# Shaping a minibinder for a DNA repair methyltransferase

The target is methylated-DNA--[protein]-cysteine S-methyltransferase from Pseudomonadota, a protein that repairs alkylated DNA. The site combines one face of a helix with neighbouring loops, offering both nonpolar side chains and exposed backbone.

Target sequence: MQRPYDAILPAPFGAMGVRVTGDAVTGLEFLPPGTPAQASGLPLIARIARELDAYYADPQHPIDLPLAPAGTPFRQRVWQALLGIPSGQTLSYGQIAAQIGSAPRAVGQAVGDNPLPIVIPCHRVIAADGGLGGFMHSRTGYSQDIKRWLLRHERAL

The starting binder has 85 residues and three helices: DFADLRREGARYFRAFLELLAFGEDGDADVLRRFSAVNWSFVRRYNSYARSGDERLKRRAEELFAELREVYREIRRLLRRARRRR

In silico complex, binder last:
């Protein structure tokens, strides 16, 4: 059983579960529409809410949060490479793989294991043929709809 | 000058990855601190590169100074981890 969220924030596509550790964001999870909000008094949660709301209002908002995603050295390399993809652009799994000296399948696994979607922009990685490819292990099965929403919001489709 | 921060930051990130690979549960706080500062630094650096906003440059330089301090601790922990091997 996963640890309870420190907060649940509303989002245009549903809700966003948030986990923090110390002074860093360590988890973001897409939750289905209708999930009740869960408030928090932590200043970092208020900052996360403000940064996410700013992004929902403006796809070019440069989200700035202290992030500490847990993962292997390889996953860390992939996630750092994703920061290089600006809002409004996409890269293929093969293009990311070439940047870090790896293969598309390994990159795809690391992209899918991203614990901080949106703020680490895994949605900006798509298949070489222009198809969306995979997106996050979602508990609801609406993950493809969220990826499409994010890309349309950013005008990357 | 500013370009040097990017090269040094890449070196620091490699040290972070090494400690992540060799480290123990006691290293978790230092790794978390490095990660938080590093992601903020990279974002401010990239934002300055796109906008030319000098406030972002100054903030990136401040974050880099903090990153260097955490990097020194990572180096100490790496030396300990290597001795345990």
């Amino acid at each position: 059983m996963q640890r309870p969220y420190d907060a649940i924030l509303p989002a245009p596509f549903g809700a966003m579960g948030v986990r923090v550790t110390g002074d860093a964001v360590t988890g973001l999870e897409f939750l289905p529409p209708g999930t009740p909000a869960q408030a928090s008094g932590l200043p970092l949660i208020a900052r996360i809410a403000r940064e996410l709301d700013a992004y929902y209002a403006d796809p070019q908002h440069p989200i700035d949060l202290p992030l500490a995603p847990a993962g292997t050295p390889f996953r860390q390399r992939v996630w750092q490479a994703l920061l290089g993809i600006p809002s409004g652009q996409t890269l293929s799994y093969g293009q990311i793989a070439a940047q870090i000296g790896s293969a598309p399948r390994a990159v795809g696994q690391a992209v899918g294991d991203n614990p901080l979607p949106i703020v680490i922009p895994c949605h900006r990685v798509i298949a070489a043929d222009g198809g969306l490819g995979g997106f996050m292990h979602s508990r609801t099965g609406y993950s493809q709809d969220i990826k499409r929403w994010l890309l349309r919001h950013e005008r990357a489709l | 000058d500013f370009a040097d921060l990017r090269r040094e930051g890449a070196r620091y990130f490699r040290a972070f990855l090494e400690l992540l690979a060799f480290g123990e549960d006691g290293d978790a706080d230092v790794l978390r601190r490095f990660s938080a500062v590093n992601w903020s630094f990279v974002r401010r650096y990239n934002s300055y590169a796109r906008s030319g906003d000098e406030r972002l440059k100054r903030r990136a330089e401040e974050l880099f100074a903090e990153l260097r301090e955490v990097y020194r601790e990572i180096r100490r922990l790496l030396r300990r981890a290597r001795r345990r091997r």

All structures and binding effects here come from a model, and experiments might show something different. Each trial modifies the current lead, initially the starting design, and is compared with it. Replacements are always in the binder.

## 1. W39->M/S40->W

In helix 2, W39 rests against target L67, P69, W79, Q80, L83 and I120, while S40 grazes target D64, L65 and P66. What happens if methionine takes position 39 and tryptophan position 40?

The pair is predicted to destabilize the complex greatly. No reliable pose emerges, so the new contacts are unknown. Losing the ring at 39 or crowding the loop at 40 could be responsible.

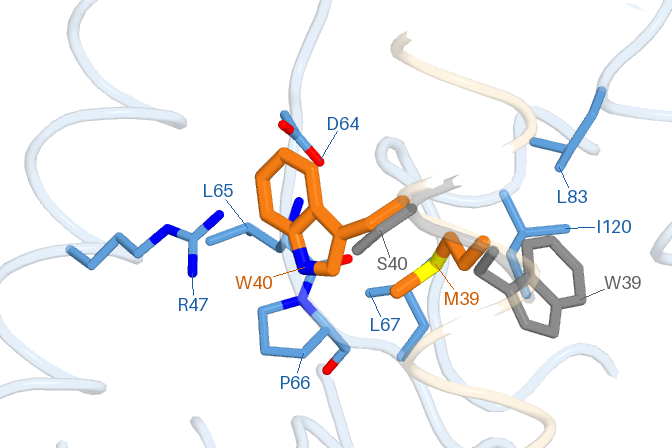
W39->M/S40->W laid onto the earlier pose near target D64, L67 and L83, with old side chains gray, new ones orange and target residues blue. Here and below, any dashes link polar atoms that lie close in one sampled model; some don't hold up in repeat predictions, and the text doesn't count them.

## 2. A36->L/V42->N

A36 touches target P66 and shares a backbone hydrogen bond with target L67; V42 meets target L83. How do leucine at 36 and asparagine at 42 fare?

Strong destabilization is predicted, and the model cannot place the binder with confidence. Leucine may be too large so near the loop, or polar asparagine may suit the nonpolar L83 poorly.

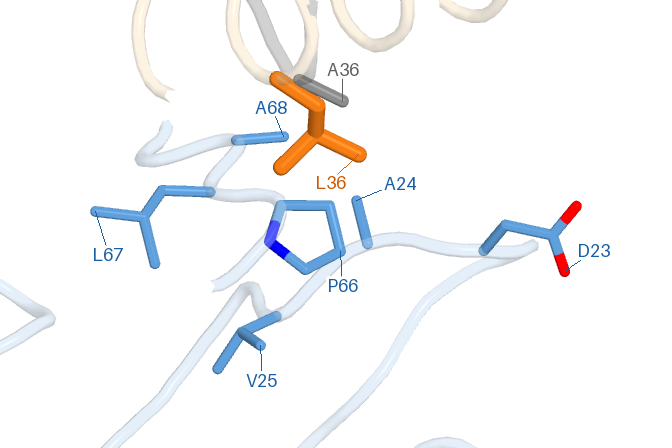
A36->L laid onto the earlier pose beside target P66, L67 and A68.

## 3. A10->M/N38->F

A10, in helix 1, has no steady target contact, and N38 hydrogen-bonds to target Q80. What do larger, nonpolar side chains do here?

They are predicted to stabilize the complex, and the variant becomes the current lead. M10 and F38 both lie against target Q80. Binder R44 gains a hydrogen bond to the target P62 backbone, while F13 leaves target R77. Covering Q80 may outweigh the lost hydrogen bond, though neither replacement can be credited alone.

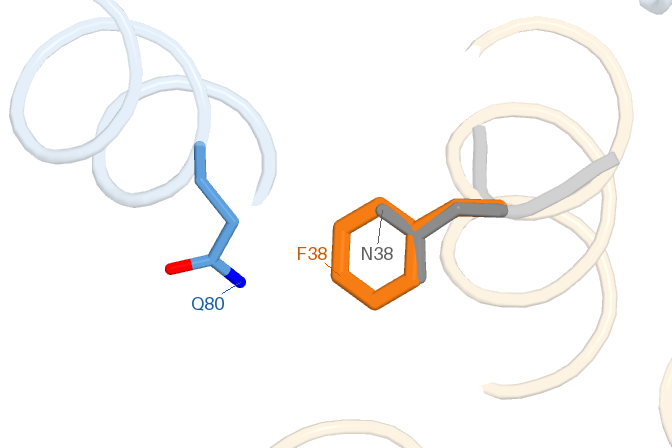
N38->F beside target Q80.

## 4. R14->D/W39->F

R14, in helix 1, makes no lasting contact, whereas W39 occupies the largely nonpolar patch around target W79. What follows from reversing the charge at 14 and shrinking the ring at 39?

The prediction is a more stable complex, so both replacements are carried forward. F39 keeps the tryptophan's partners except target Q80. Binder F13 regains target R77, and R44 loses its bond to target P62. Phenylalanine seems sufficient for the patch, and D14 might contribute through longer-range electrostatics.

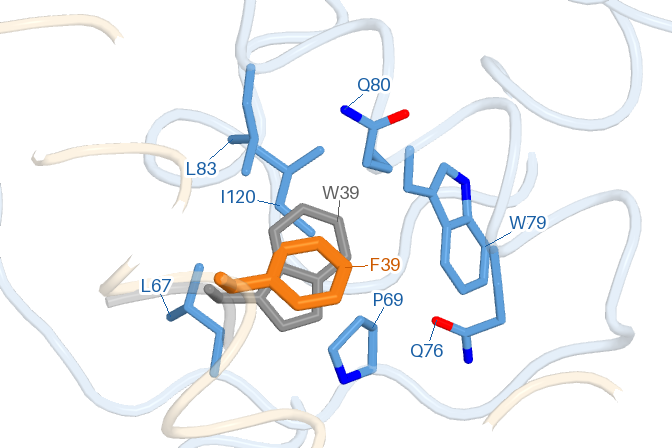
W39->F among target L67, P69, W79, L83 and I120.

## 5. R32->Q/S35->N

Early in helix 2, R32 contacts target T21, A24 and A68 and hydrogen-bonds to the T21 backbone. S35 touches target A68 and bonds to the target L67 backbone. How do amide side chains compare?

They are predicted to destabilize the complex markedly. Q32 keeps the backbone bond, but N35 bonds to target Q76 instead of L67. Binder F39 also loses target L67, and L20 loses target Q76. The short serine may hold the loop closer than asparagine can, although position 32 could matter too.

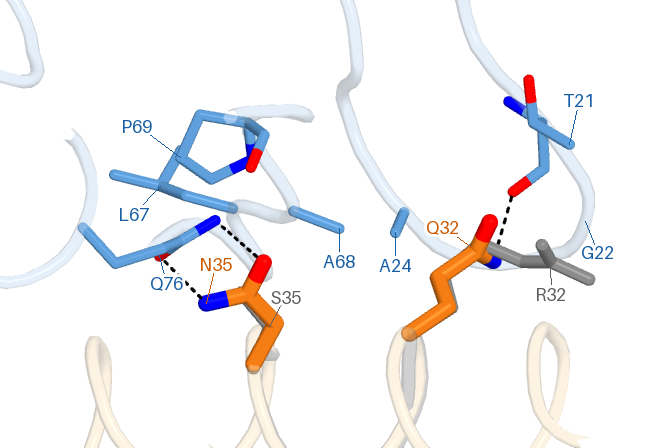
R32->Q/S35->N with target T21, A24, L67, A68 and Q76.

## 6. R43->K/R44->L

R43 hydrogen-bonds to the backbone of target I63 and V119, and R44 forms a salt bridge with target D64. What if these helix 2 arginines become lysine and leucine?

This is predicted to stabilize the complex, making the variant the current lead. K43 keeps the V119 bond and lies along target I63 and L83, while L44 touches D64 without a salt bridge. Binder S40 now bonds to D64, and in helix 3, L56 reaches target P62 and R59 nears the like-charged target R47. Closer packing plausibly compensates for that repulsion and the lost polar contacts.

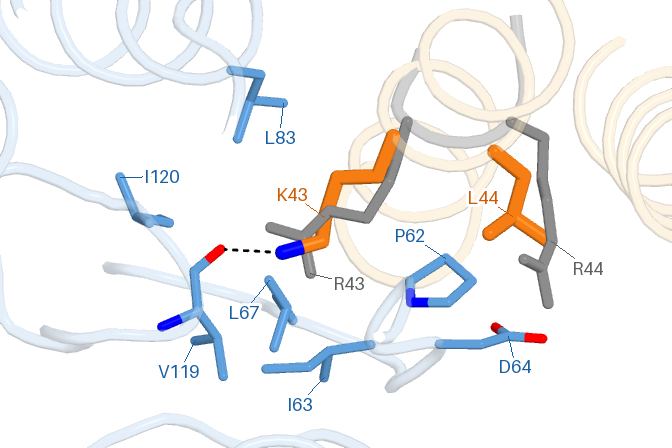
R43->K/R44->L with target I63, D64, L83 and V119.

## 7. S40->P/R75->L

S40 hydrogen-bonds to target D64, while R75 in helix 3 has no steady target partner. What do proline at 40 and leucine at 75 bring?

A large loss of complex stability is predicted. P40 only brushes target L65, P66 and L67, and L75 makes no steady contact. Proline is the likelier cause, since it cannot donate a hydrogen bond and tends to distort helices.

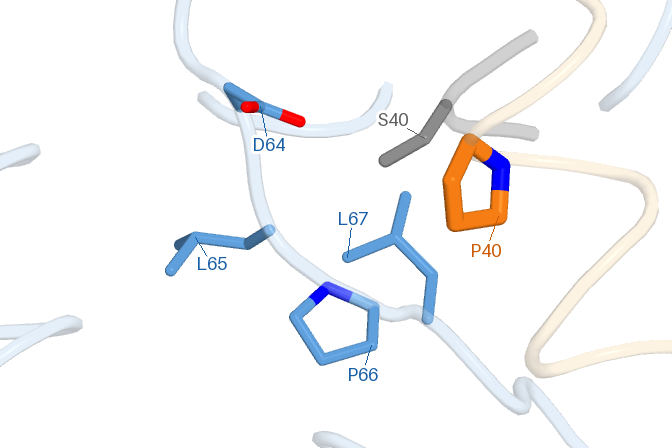
S40->P beside target D64, L65, P66 and L67.

## 8. N46->H/S47->N

Late in helix 2, N46 bonds to the target L83 backbone, and S47 skims target P62. Do histidine at 46 and asparagine at 47 shift the balance?

Predicted stability is about the same, and the current lead stays. H46 meets target G84 and N47 meets P62, but binder K43 loses its packing against target I63 and L83. Gains and losses may cancel.

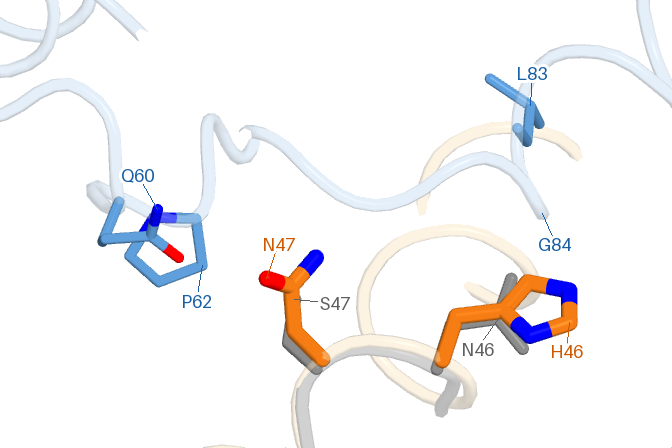
N46->H/S47->N with target P62, L83 and G84.

## 9. S40->P/A49->K

Proline again replaces S40, the partner of target D64, while lysine replaces A49, which lacks a steady contact. How does this pairing fare?

It too is predicted to destabilize the complex severely. P40 touches target L65, and K49 finds no partner. Binder F39 gains target Q80, while R32 loses target A24. A similar result with a different companion strengthens the case against proline.

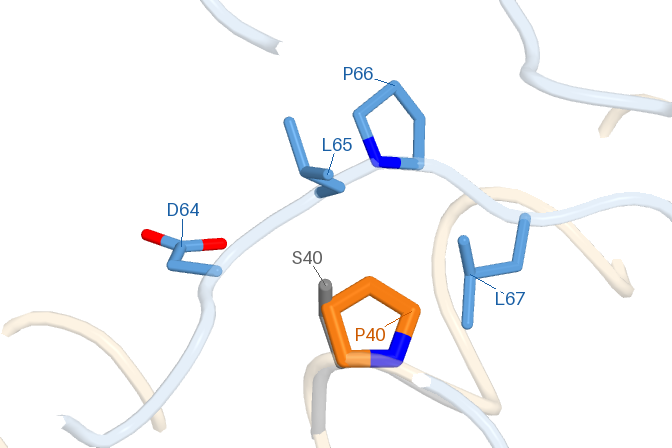
S40->P near target D64, L65, P66 and L67.

## 10. S47->N/R68->A

S47 only grazes target P62, and binder R68 in helix 3 has no regular contact. What happens when they become asparagine and alanine?

The complex is predicted to be about as stable as before, and neither replacement is kept. N47 settles against P62 while binder K43 loses target I63, again suggesting an even trade.

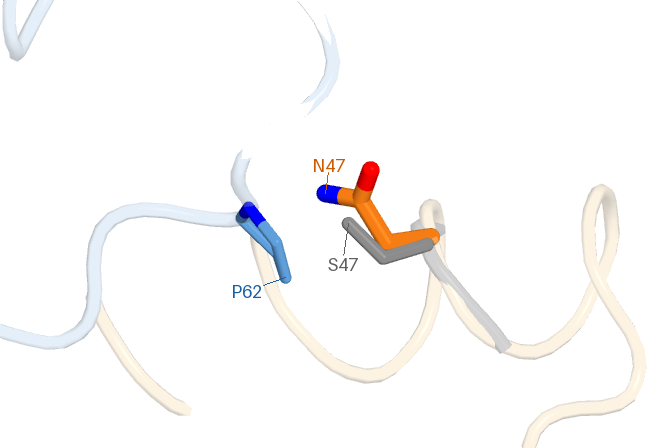
S47->N beside target P62.

## 11. S35->E/F39->V

S35 bonds to the target L67 backbone, and F39 sits among target L67, P69, W79, L83 and I120. What do glutamate at 35 and valine at 39 do?

The model predicts sharp destabilization and finds no dependable pose. Valine probably cannot reach across the patch, and glutamate puts a longer, charged group where a hydroxyl fitted. Either might be enough.

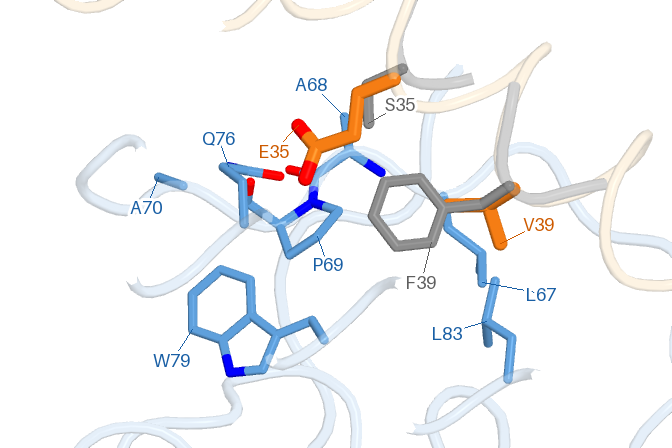
S35->E/F39->V laid onto the earlier pose near target L67, P69, W79 and L83.

## 12. A3->D/N46->H

A3, in helix 1, has no steady contact, and N46 bonds to the target L83 backbone. What comes of aspartate at 3 with histidine at 46?

Little change in stability is predicted, so the current lead remains. D3 stays out of the interface, and H46 rests on target G84, perhaps making up for the lost bond.

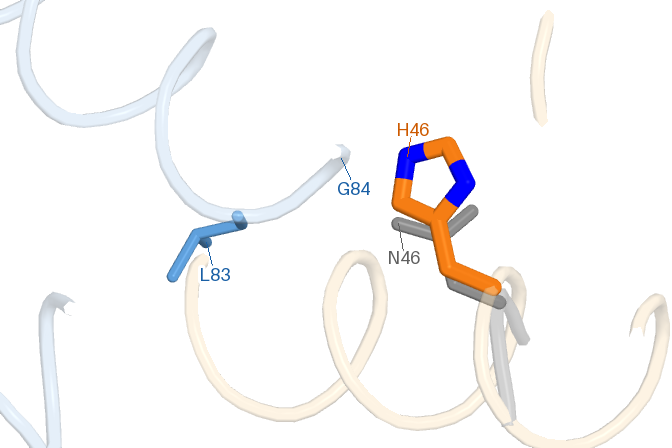
N46->H beside target L83 and G84.

## 13. E8->R/L78->G

Neither E8 in helix 1 nor L78 in helix 3 touches the target consistently. Do a charge reversal at 8 and glycine at 78 matter?

Predicted stability of the complex hardly moves, and the pair is set aside. Both new residues also lack steady contacts, which probably explains this. Glycine could still weaken the binder's own helix.

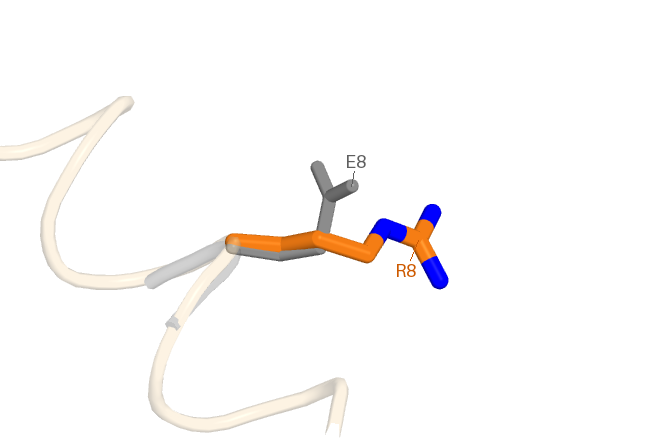
E8->R, with no target residue close enough to be drawn.

## 14. N46->H/L78->G

Histidine replaces N46, which bonds to the target L83 backbone, and glycine replaces L78, outside the interface. How do they behave together?

They are predicted to leave stability essentially unchanged and are not carried forward. H46 again meets target G84 and G78 has no target partner, consistent with the earlier trials.

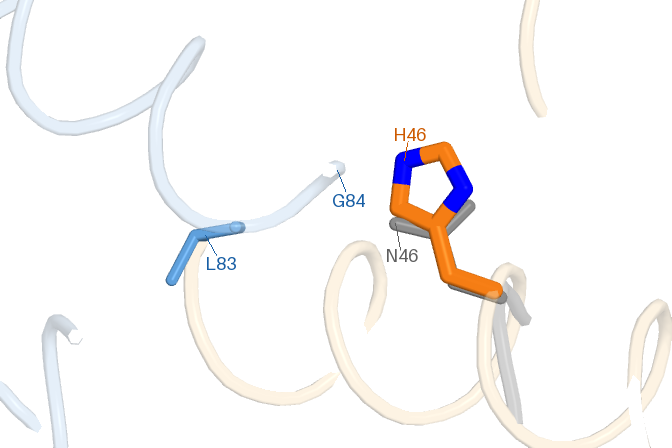
N46->H near target L83 and G84.

## 15. F13->K/A36->V

F13, in helix 1, lies across target Q76, R77 and Q80, while A36 sits against target P66 and bonds to the target L67 backbone. What about lysine at 13 and valine at 36?

Together they are predicted to destabilize the complex greatly. K13 contacts only Q80, with a hydrogen bond. V36 keeps the alanine's contacts, but binder S40 and L44 lose target D64, and K43 trades packing on target I63 for a backbone bond. Lost aromatic coverage, a nudge from the branched valine, or both may be responsible.

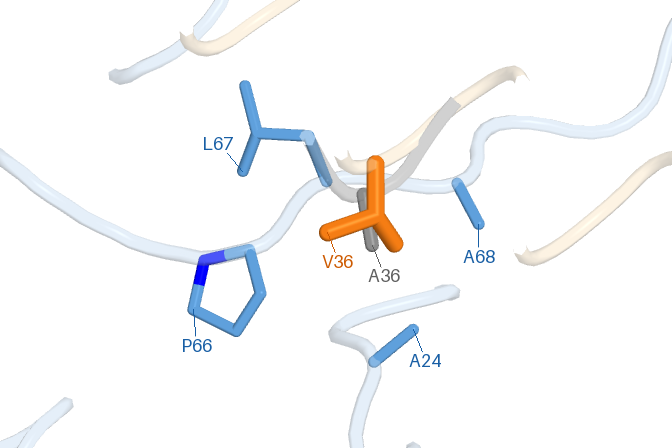
A36->V with target A24, P66, L67 and A68.

## 16. N46->Q/R50->H

N46 bonds to the target L83 backbone, and R50, a turn further along, touches target P86. How do glutamine at 46 and histidine at 50 compare?

The pair is predicted to destabilize the complex, though less than the previous pair. Q46 meets target G84 without the backbone bond, and H50 still touches P86. Histidine at 46 loses that bond with no clear cost, so the contacts do not explain this result.

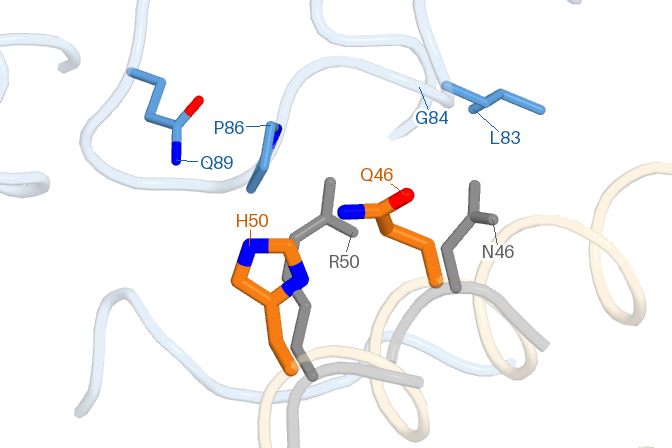
N46->Q/R50->H with target L83, G84 and P86.

## 17. L17->F/N46->M

L17, in helix 1, nestles against target P73, Q76 and R77, and N46 bonds to the target L83 backbone. What do phenylalanine at 17 and methionine at 46 change?

Strong destabilization is predicted, with no trustworthy pose. The ring may crowd the target helix, although a contribution from methionine cannot be excluded.

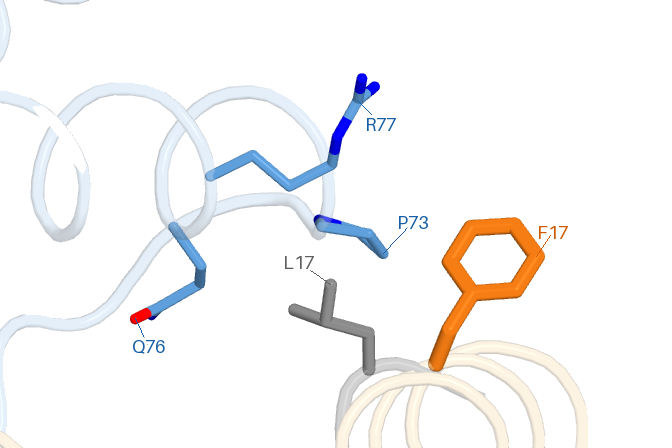
L17->F laid onto the earlier pose beside target P73, Q76 and R77.

## What this target wants from a binder

The best design comes from trial 6 and carries A10->M/R14->D/N38->F/W39->F/R43->K/R44->L. It is predicted to form a far more stable complex than the starting design, with a confidently modelled interface.

Final sequence: DFADLRREGMRYFDAFLELLAFGEDGDADVLRRFSAVFFSFVKLYNSYARSGDERLKRRAEELFAELREVYREIRRLLRRARRRR

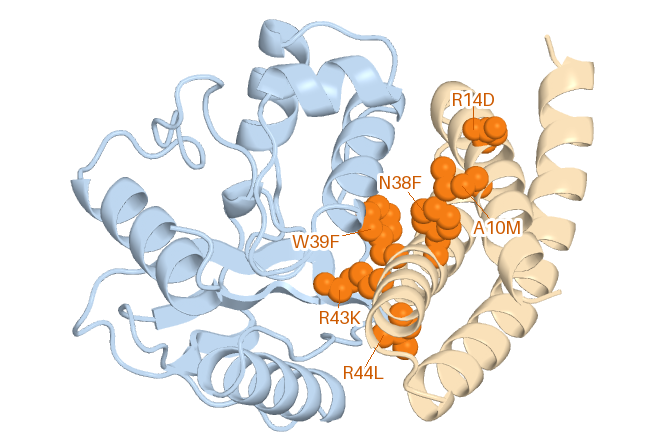
The final complex, with the target pale blue, the binder pale orange and side chains that differ from the start as orange spheres.

The predictions favor nonpolar cover for the target helix from P73 to Q80, supplied by binder M10, F13, F16, L17, L20 and F38. They also favor an aromatic ring at binder position 39, where phenylalanine suffices for the patch around target W79, with binder V42 alongside on target L83.

Along the target loop from D64 to A68, small residues appear to suit best: binder S35, A36 and S40 all make hydrogen bonds there, flanked by R32. Binder K43, reaching the target V119 backbone, and L44 are favored as a pair over arginines. The binder's edge is more tolerant, accepting histidine at 46 and asparagine at 47 without predicted gain.

The predictions argue most consistently against proline at binder position 40. They also caution against bulk at 17, 35, 36 or 40, loss of the ring at 13 or 39, a polar residue at 42, and glutamine at 46 combined with histidine at 50. Because every trial pairs its replacements, preferences at single positions remain inferences.